# A helical minibinder against an F5/8 type C domain protein

The surface covered by this binder was a patch of strands and adjoining loops, with hydrophobic side chains lying among polar and charged ones. It belonged to an F5/8 type C domain protein from Chloroflexi bacterium ADurb.Bin360. All structures and outcomes here were predicted, and no affinity was measured.

Target sequence: MTRTSSAVAQACSKVEISADGVTWTDIGSEATTVTLPKEVVTTGSVPVFDDDYHVTTSGKIAPITVTVSGVYTEEALEAFEQVLDVWEISGCGKRLDLRVTPRGGGVGQREITISPGVLVGLKPPDLSAADGGPALFEFDIFGNYTYAIATS

Starting binder: SLPSKREREEIFRAAVKYIKEIVRLAQDEDASEEAREAAEDLAQAIYNFLVEDTDETIRDLRRAYRVFRQLPEGRRLLREYGELGRALRLLDN

Co-folded model of the target and the binder:
């Protein structure tokens, strides 16, 4: 089997999840890929009565959906089981925060965080008798990025 | 009147299932500026509701829904995803 390492997610990056924004679980041993979409600032124009134009810019940033892929395991402290526990909560309890530290963690490094995040997708692994590689699952977190500098 | 607890659960479930389609419209360069703005406002209102279910977040969601459904792109999306369209109509009770 030929495999290029998902170096950003496993080799170089720290990936953490939290159901409460306080207790963070490192899922780097299972996470293979984190897809971080671009946030876009939406600008609006408001026409006025006169021939002169007045442009009012909205600074709103729409929430985005981040997809995390990881190795499927059935261990209680690993990614799939932690995410499944949140997925099975009804209603407003589907909170799942995501924090990514691209440089692997440490004081002074950039943390990219979605908190609060909402768990909006869980994909069970595809299973094939002909495929000898590890089974992979995916989950999706909905929210906005916050950019901070790690203090610990 | 505001949706009941059971109706809010239906709205919640449909919103979770289809939020990606709303975000996609908000980012669609071929859509009108009005449609992108309305989809963005709807996505924000959904996020606020999914994070915290209150009368306030429901009222904001209703307001964003009413704007969204008036646009051709909004009507098309709600028709294409009938489960979402049916759930969001509960805001109009």
């Amino acid at each position: 089997m030929t495999r290029t390492s998902s170096a950003v997610a496993q080799a170089c990056s720290k990936v953490e999840i939290s159901a409460d924004g306080v207790t963070w679980t490192d899922i780097g041993s299972e996470a293979t890929t984190v897809t971080l979409p671009k946030e876009v600032v939406t600008t609006g124009s408001v026409p006025v009565f006169d021939d002169d134009y007045h442009v009012t810019t909205s600074g709103k940033i729409a929430p985005i959906t981040v997809t995390v892929s990881g190795v499927y395991t059935e261990e209680a402290l690993e990614a799939f089981e932690q995410v499944l526990d949140v997925w099975e909560i009804s209603g407003c309890g589907k909170r799942l925060d995501l924090r990514v530290t691209p440089r692997g963690g440490g004081v002074g490094q950039r943390e990219i965080t979605i908190s609060p995040g909402v768990l909006v997708g869980l994909k069970p692994p595809d299973l094939s008798a002909a495929d000898g590689g590890p089974a992979l699952f995916e989950f999706d977190i909905f929210g906005n990025y916050t950019y901070a500098i790690a203090t610990s | 009147s505001l949706p009941s607890k059971r109706e809010r659960e239906e709205i919640f479930r449909a919103a979770v299932k289809y939020i990606k389609e709303i975000v996609r419209l908000a980012q669609d360069e071929d859509a009108s500026e009005e449609a992108r703005e309305a989809a963005e406002d709807l996505a924000q209102a959904i996020y606020n509701f999914l994070v915290e279910d209150t009368d306030e977040t429901i009222r904001d969601l209703r307001r964003a829904y009413r704007v969204f459904r008036q646009l051709p792109e909004g009507r098309r999306l709600l028709r294409e995803y009938g489960e979402l369209g049916r759930a969001l109509r509960l805001l109009d009770n």

The 93-residue binder met the target through its first two helices. Each variant was made from, and compared with, the best design so far, called the parent.

## K20E

Binder K20, in helix 1, lay against target T65 and formed a salt bridge with target D140. With glutamate there, the design was less likely to bind, by the model. E20 hydrogen-bonded to T65 but brought a negative charge near D140, probably turning attraction into repulsion.

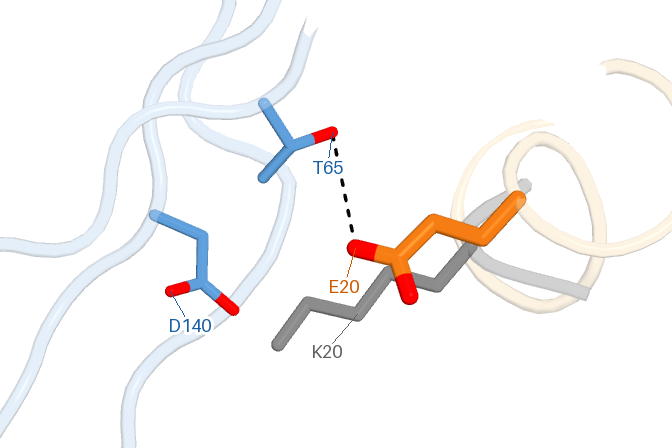
K20E beside target T65 and D140, with the old side chain gray, the new one orange and target residues blue. Throughout, dashed lines are the polar contacts of just the one model drawn; the text follows the consensus of the predictions, so the two can differ.

## V23P, D41Q and L50Q

Binder V23, in helix 1, grazed target P63 and F142. In helix 2, D41 formed a salt bridge with target K60, and L50 rested on target V118. The model rated the triple variant far less likely to bind and could not place it reliably. A proline-disturbed helix, a lost charge pair or reduced hydrophobic contact could each have contributed.

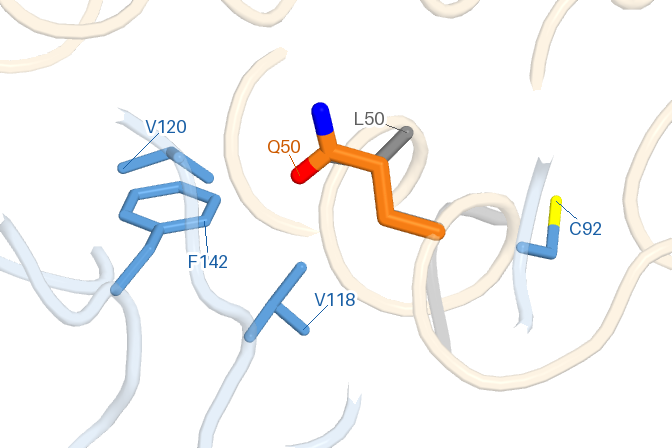
L50Q with target C92, V118, V120 and F142.

## K20Y

Tyrosine next replaced the binder lysine that paired with target D140. Binding became far less likely in the prediction, and no dependable pose emerged. Presumably a bulky, neutral ring could not stand in for a flexible, positive side chain.

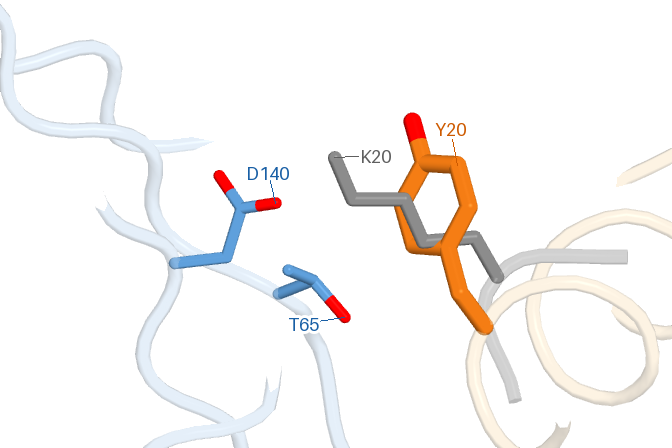
K20Y near target T65 and D140.

## F12L, Y47I and V51I

Binder F12, in helix 1, touched the target loop at G91, C92 and K94. In helix 2, V51 touched target P116, while Y47 lay across target P63, V118, F142 and G143 and hydrogen-bonded to the P116 backbone. This variant was much less likely to bind, by the model, and its placement was uncertain. Losing the tyrosine's ring and hydroxyl was a plausible cause, though not an isolated one.

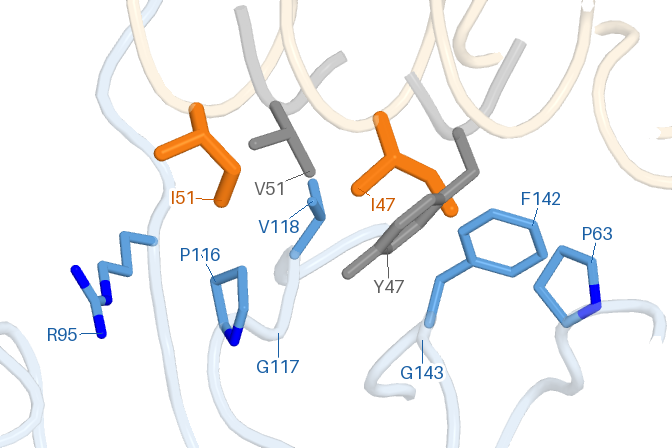
Y47I and V51I with target P63, P116, V118 and F142.

## E40Q

Binder E40, in helix 2, touched target K60 and A62 and hydrogen-bonded to target T42 and the A62 backbone. The model judged the glutamine variant more likely to bind, and it became the parent. Q40 kept the T42 hydrogen bond and lay against T42 and A62. A neutral amide may be easier to bury than a carboxylate, although the contacts alone did not explain the gain.

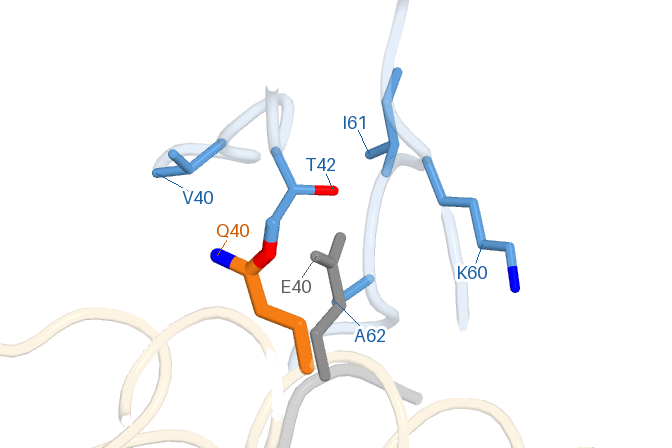
E40Q among target T42, K60 and A62.

## Q27D

Binder Q27, in helix 1, only brushed target K38 and I64. Aspartate lowered the predicted likelihood of binding. D27 made no lasting target contact, perhaps because it was too short to reach.

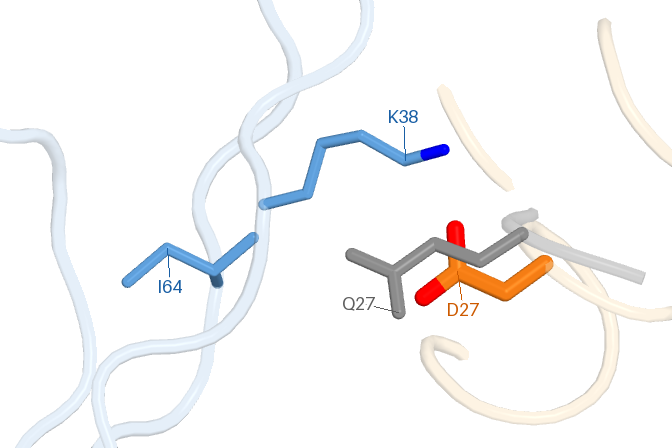
Q27D with target K38 and I64.

## F12H, V16Y and E33T

Binder F12 lay against the target's G91 loop, V16 in helix 1 touched target W87 and V120, and E33 in helix 2 grazed target T43. Together these mutations left the design far less likely to bind, by the model. H12 still met target G91 and C92, and T33 had no stable contact. Y16 reached target K94, V118 and V120 and hydrogen-bonded to the G91 backbone. These new contacts did not account for the decline.

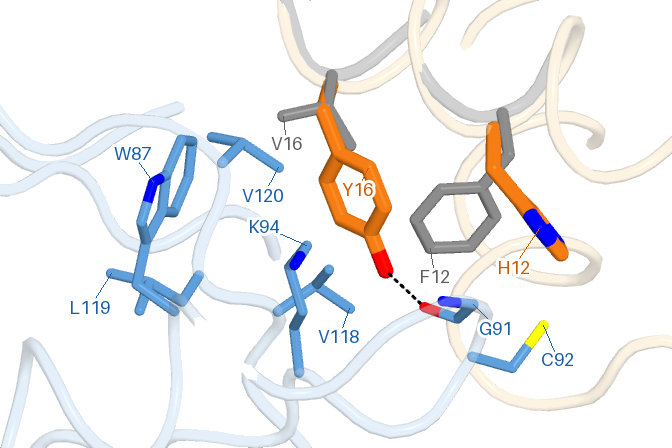
V16Y and F12H with target W87, G91, C92, K94 and V120.

## Q40L

The parent's Q40 touched target A62 and hydrogen-bonded to target T42. With leucine, the model found binding less likely. L40 sat against target T42, K60 and A62 without that bond. Taken with E40Q, this suggested a preference for a polar but uncharged side chain.

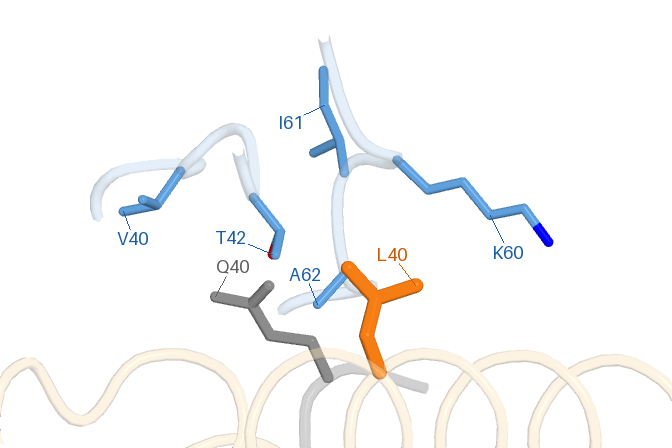
Q40L among target T42, K60 and A62.

## K20L

Leucine took the place of binder K20, the partner of target T65 and D140. The predicted chance of binding fell sharply. L20 retained only the T65 contact, suggesting that hydrophobic contact could not replace the salt bridge.

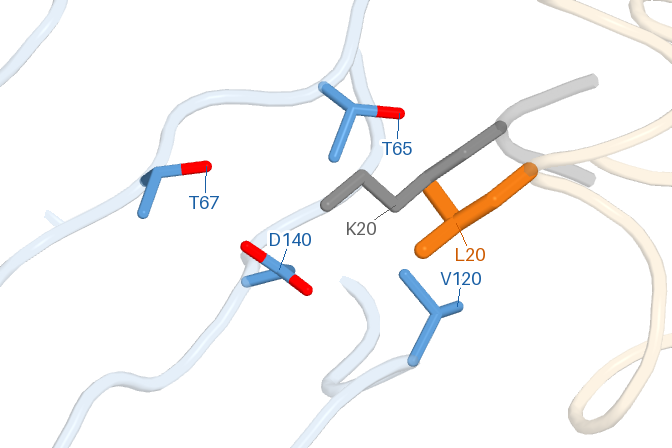
K20L with target T65, T67, V120 and D140.

## K20P

The same binder lysine, beside target T65 and D140, was changed to proline. This variant was far less likely to bind, by the model. P20 held no persistent target contact, and binder L50 lost touch with target F142. Besides removing the charge, proline may have distorted helix 1.

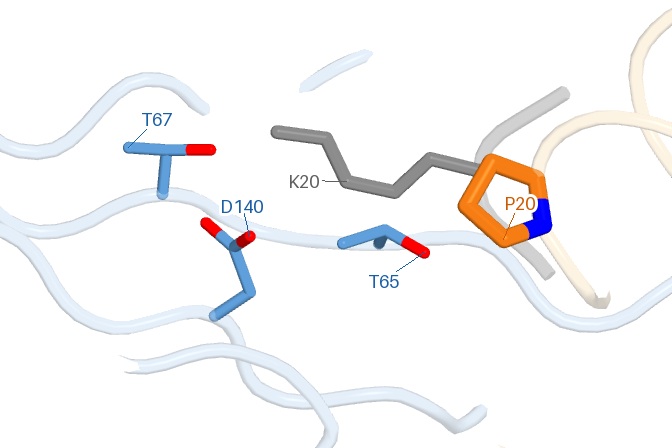
K20P near target T65, T67 and D140.

## F12R, I19V and I46D

Binder F12 touched target G91, C92 and K94, while I19 in helix 1 rested on target V120 and F142. I46, in helix 2, only skimmed F142. The combination was more likely to bind, by the model, and became the parent. R12 kept the C92 contact, V19 retained its hydrophobic partners, and D46 remained marginal. The contacts offered no clear explanation, and no single mutation could be credited.

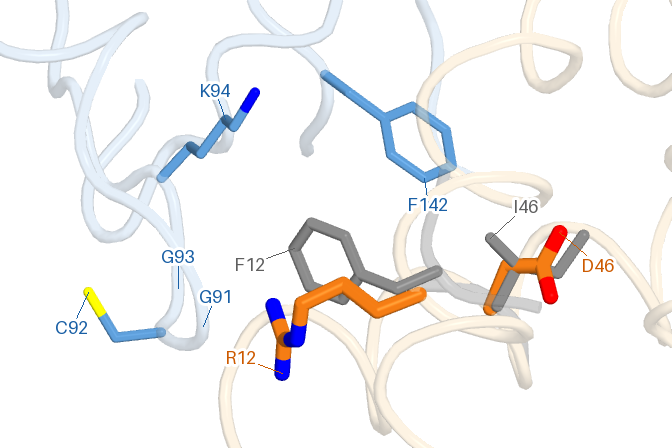
F12R and I46D with target G91, C92, K94 and F142.

## K20A, Q27Y and L50Q

Binder K20 paired with target D140, Q27 brushed target K38 and I64, and L50 lay on target V118 and F142. Changing all three made predicted binding far less likely. Y27 spread over target E39, V40, A62 and I64 and hydrogen-bonded to the A62 backbone. However, A20 lost steady contact, Q50 kept only V118, and the salt bridge from binder D41 to target K60 disappeared. The lost charge pairs probably outweighed the tyrosine's additions.

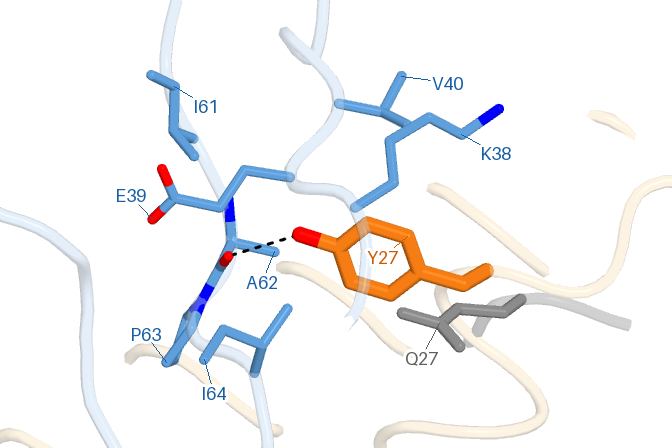
Q27Y with target E39, V40, A62 and I64.

## V51L

Binder V51 touched target P116. Leucine raised the modelled likelihood of binding, and this variant became the parent. L51 reached target V118 as well as P116, so its longer side chain probably covered this hydrophobic patch better.

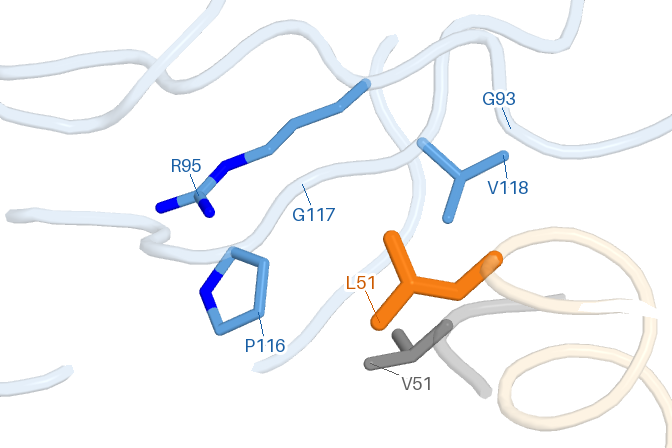
V51L beside target P116 and V118.

## E37D, D46Y and Y47V

In binder helix 2, E37 touched target T42, D46 grazed target F142, and Y47 spanned the target patch from P63 to P116. The model considered this variant much less likely to bind and settled on no trustworthy arrangement. Valine could supply neither the tyrosine's breadth nor its hydrogen bond, though the other mutations may also have mattered.

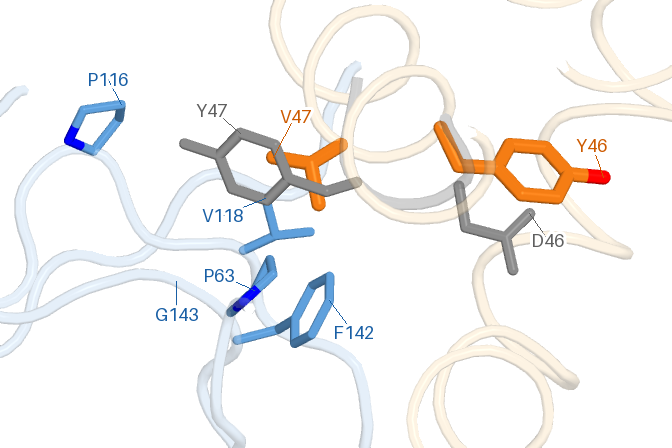
Y47V and D46Y with target P63, P116, V118 and F142.

## D46L

Binder D46 made only glancing contact with target F142. Leucine left the design less likely to bind, by the model. L46 found no steady target partner, and binder R12 lost contact with target G91 and C92. The effect may therefore have been indirect, through the seating of the helices.

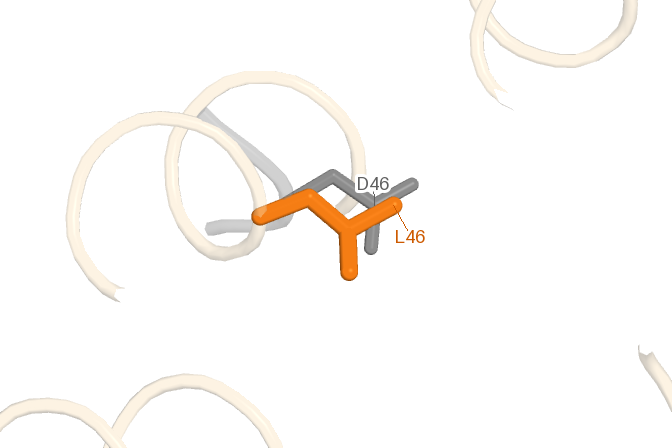
D46L, with no target residue close enough to be drawn.

## V16A, Y47K and L50M

Binder V16 touched target V120, Y47 covered the target patch around V118 and F142, and the L50 backbone hydrogen-bonded to that of target G93. Binding was predicted to be far less likely, with no reliable pose. A smaller residue at 16 and a charged one at 47 may both have weakened hydrophobic contact, but their effects could not be separated.

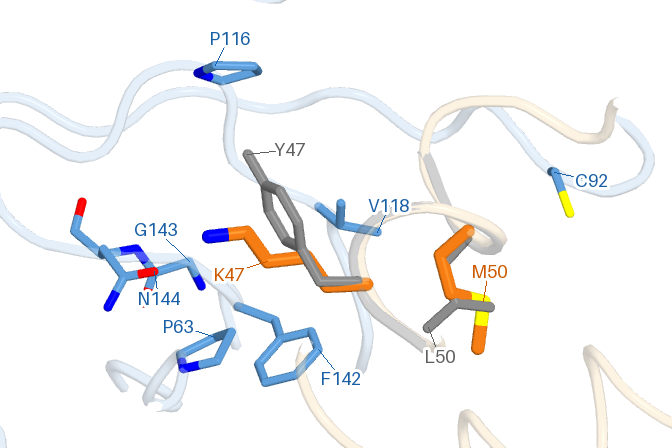
Y47K and L50M, laid onto the parent's pose, with target P63, C92, P116, V118 and F142.

## The best design

The best design carried F12R, I19V, E40Q, I46D and V51L. By the model, it was far more likely to bind than the starting binder, and its interface was predicted with confidence.

Final binder: SLPSKREREEIRRAAVKYVKEIVRLAQDEDASEEAREAAQDLAQADYNFLLEDTDETIRDLRRAYRVFRQLPEGRRLLREYGELGRALRLLDN

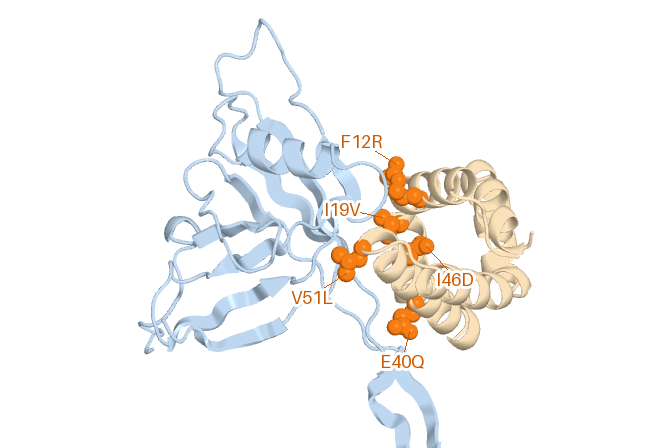
The final complex, with the target pale blue, the binder pale orange and side chains that differ from the start as orange spheres.

## What this target wants

The predictions favored hydrophobic cover over target P116, V118, V120 and F142, supplied by binder V16, V19, V23, Y47 and L51. Leucine suited position 51 better than valine. Every variant lacking Y47 fared much worse, although each carried other mutations.

Among polar contacts, the clearest predicted preference was for binder K20 opposite target D140; acidic, aromatic, aliphatic and proline replacements all did worse. Binder D41 paired with target K60 but was never mutated alone. Nearby, binder position 40 favored glutamine over glutamate or leucine.

At the margins of the interface, the predictions favored glutamine over aspartate at binder position 27, and aspartate over leucine at 46. They argued against proline in helix 1, and against giving up salt bridges for additional contacts elsewhere.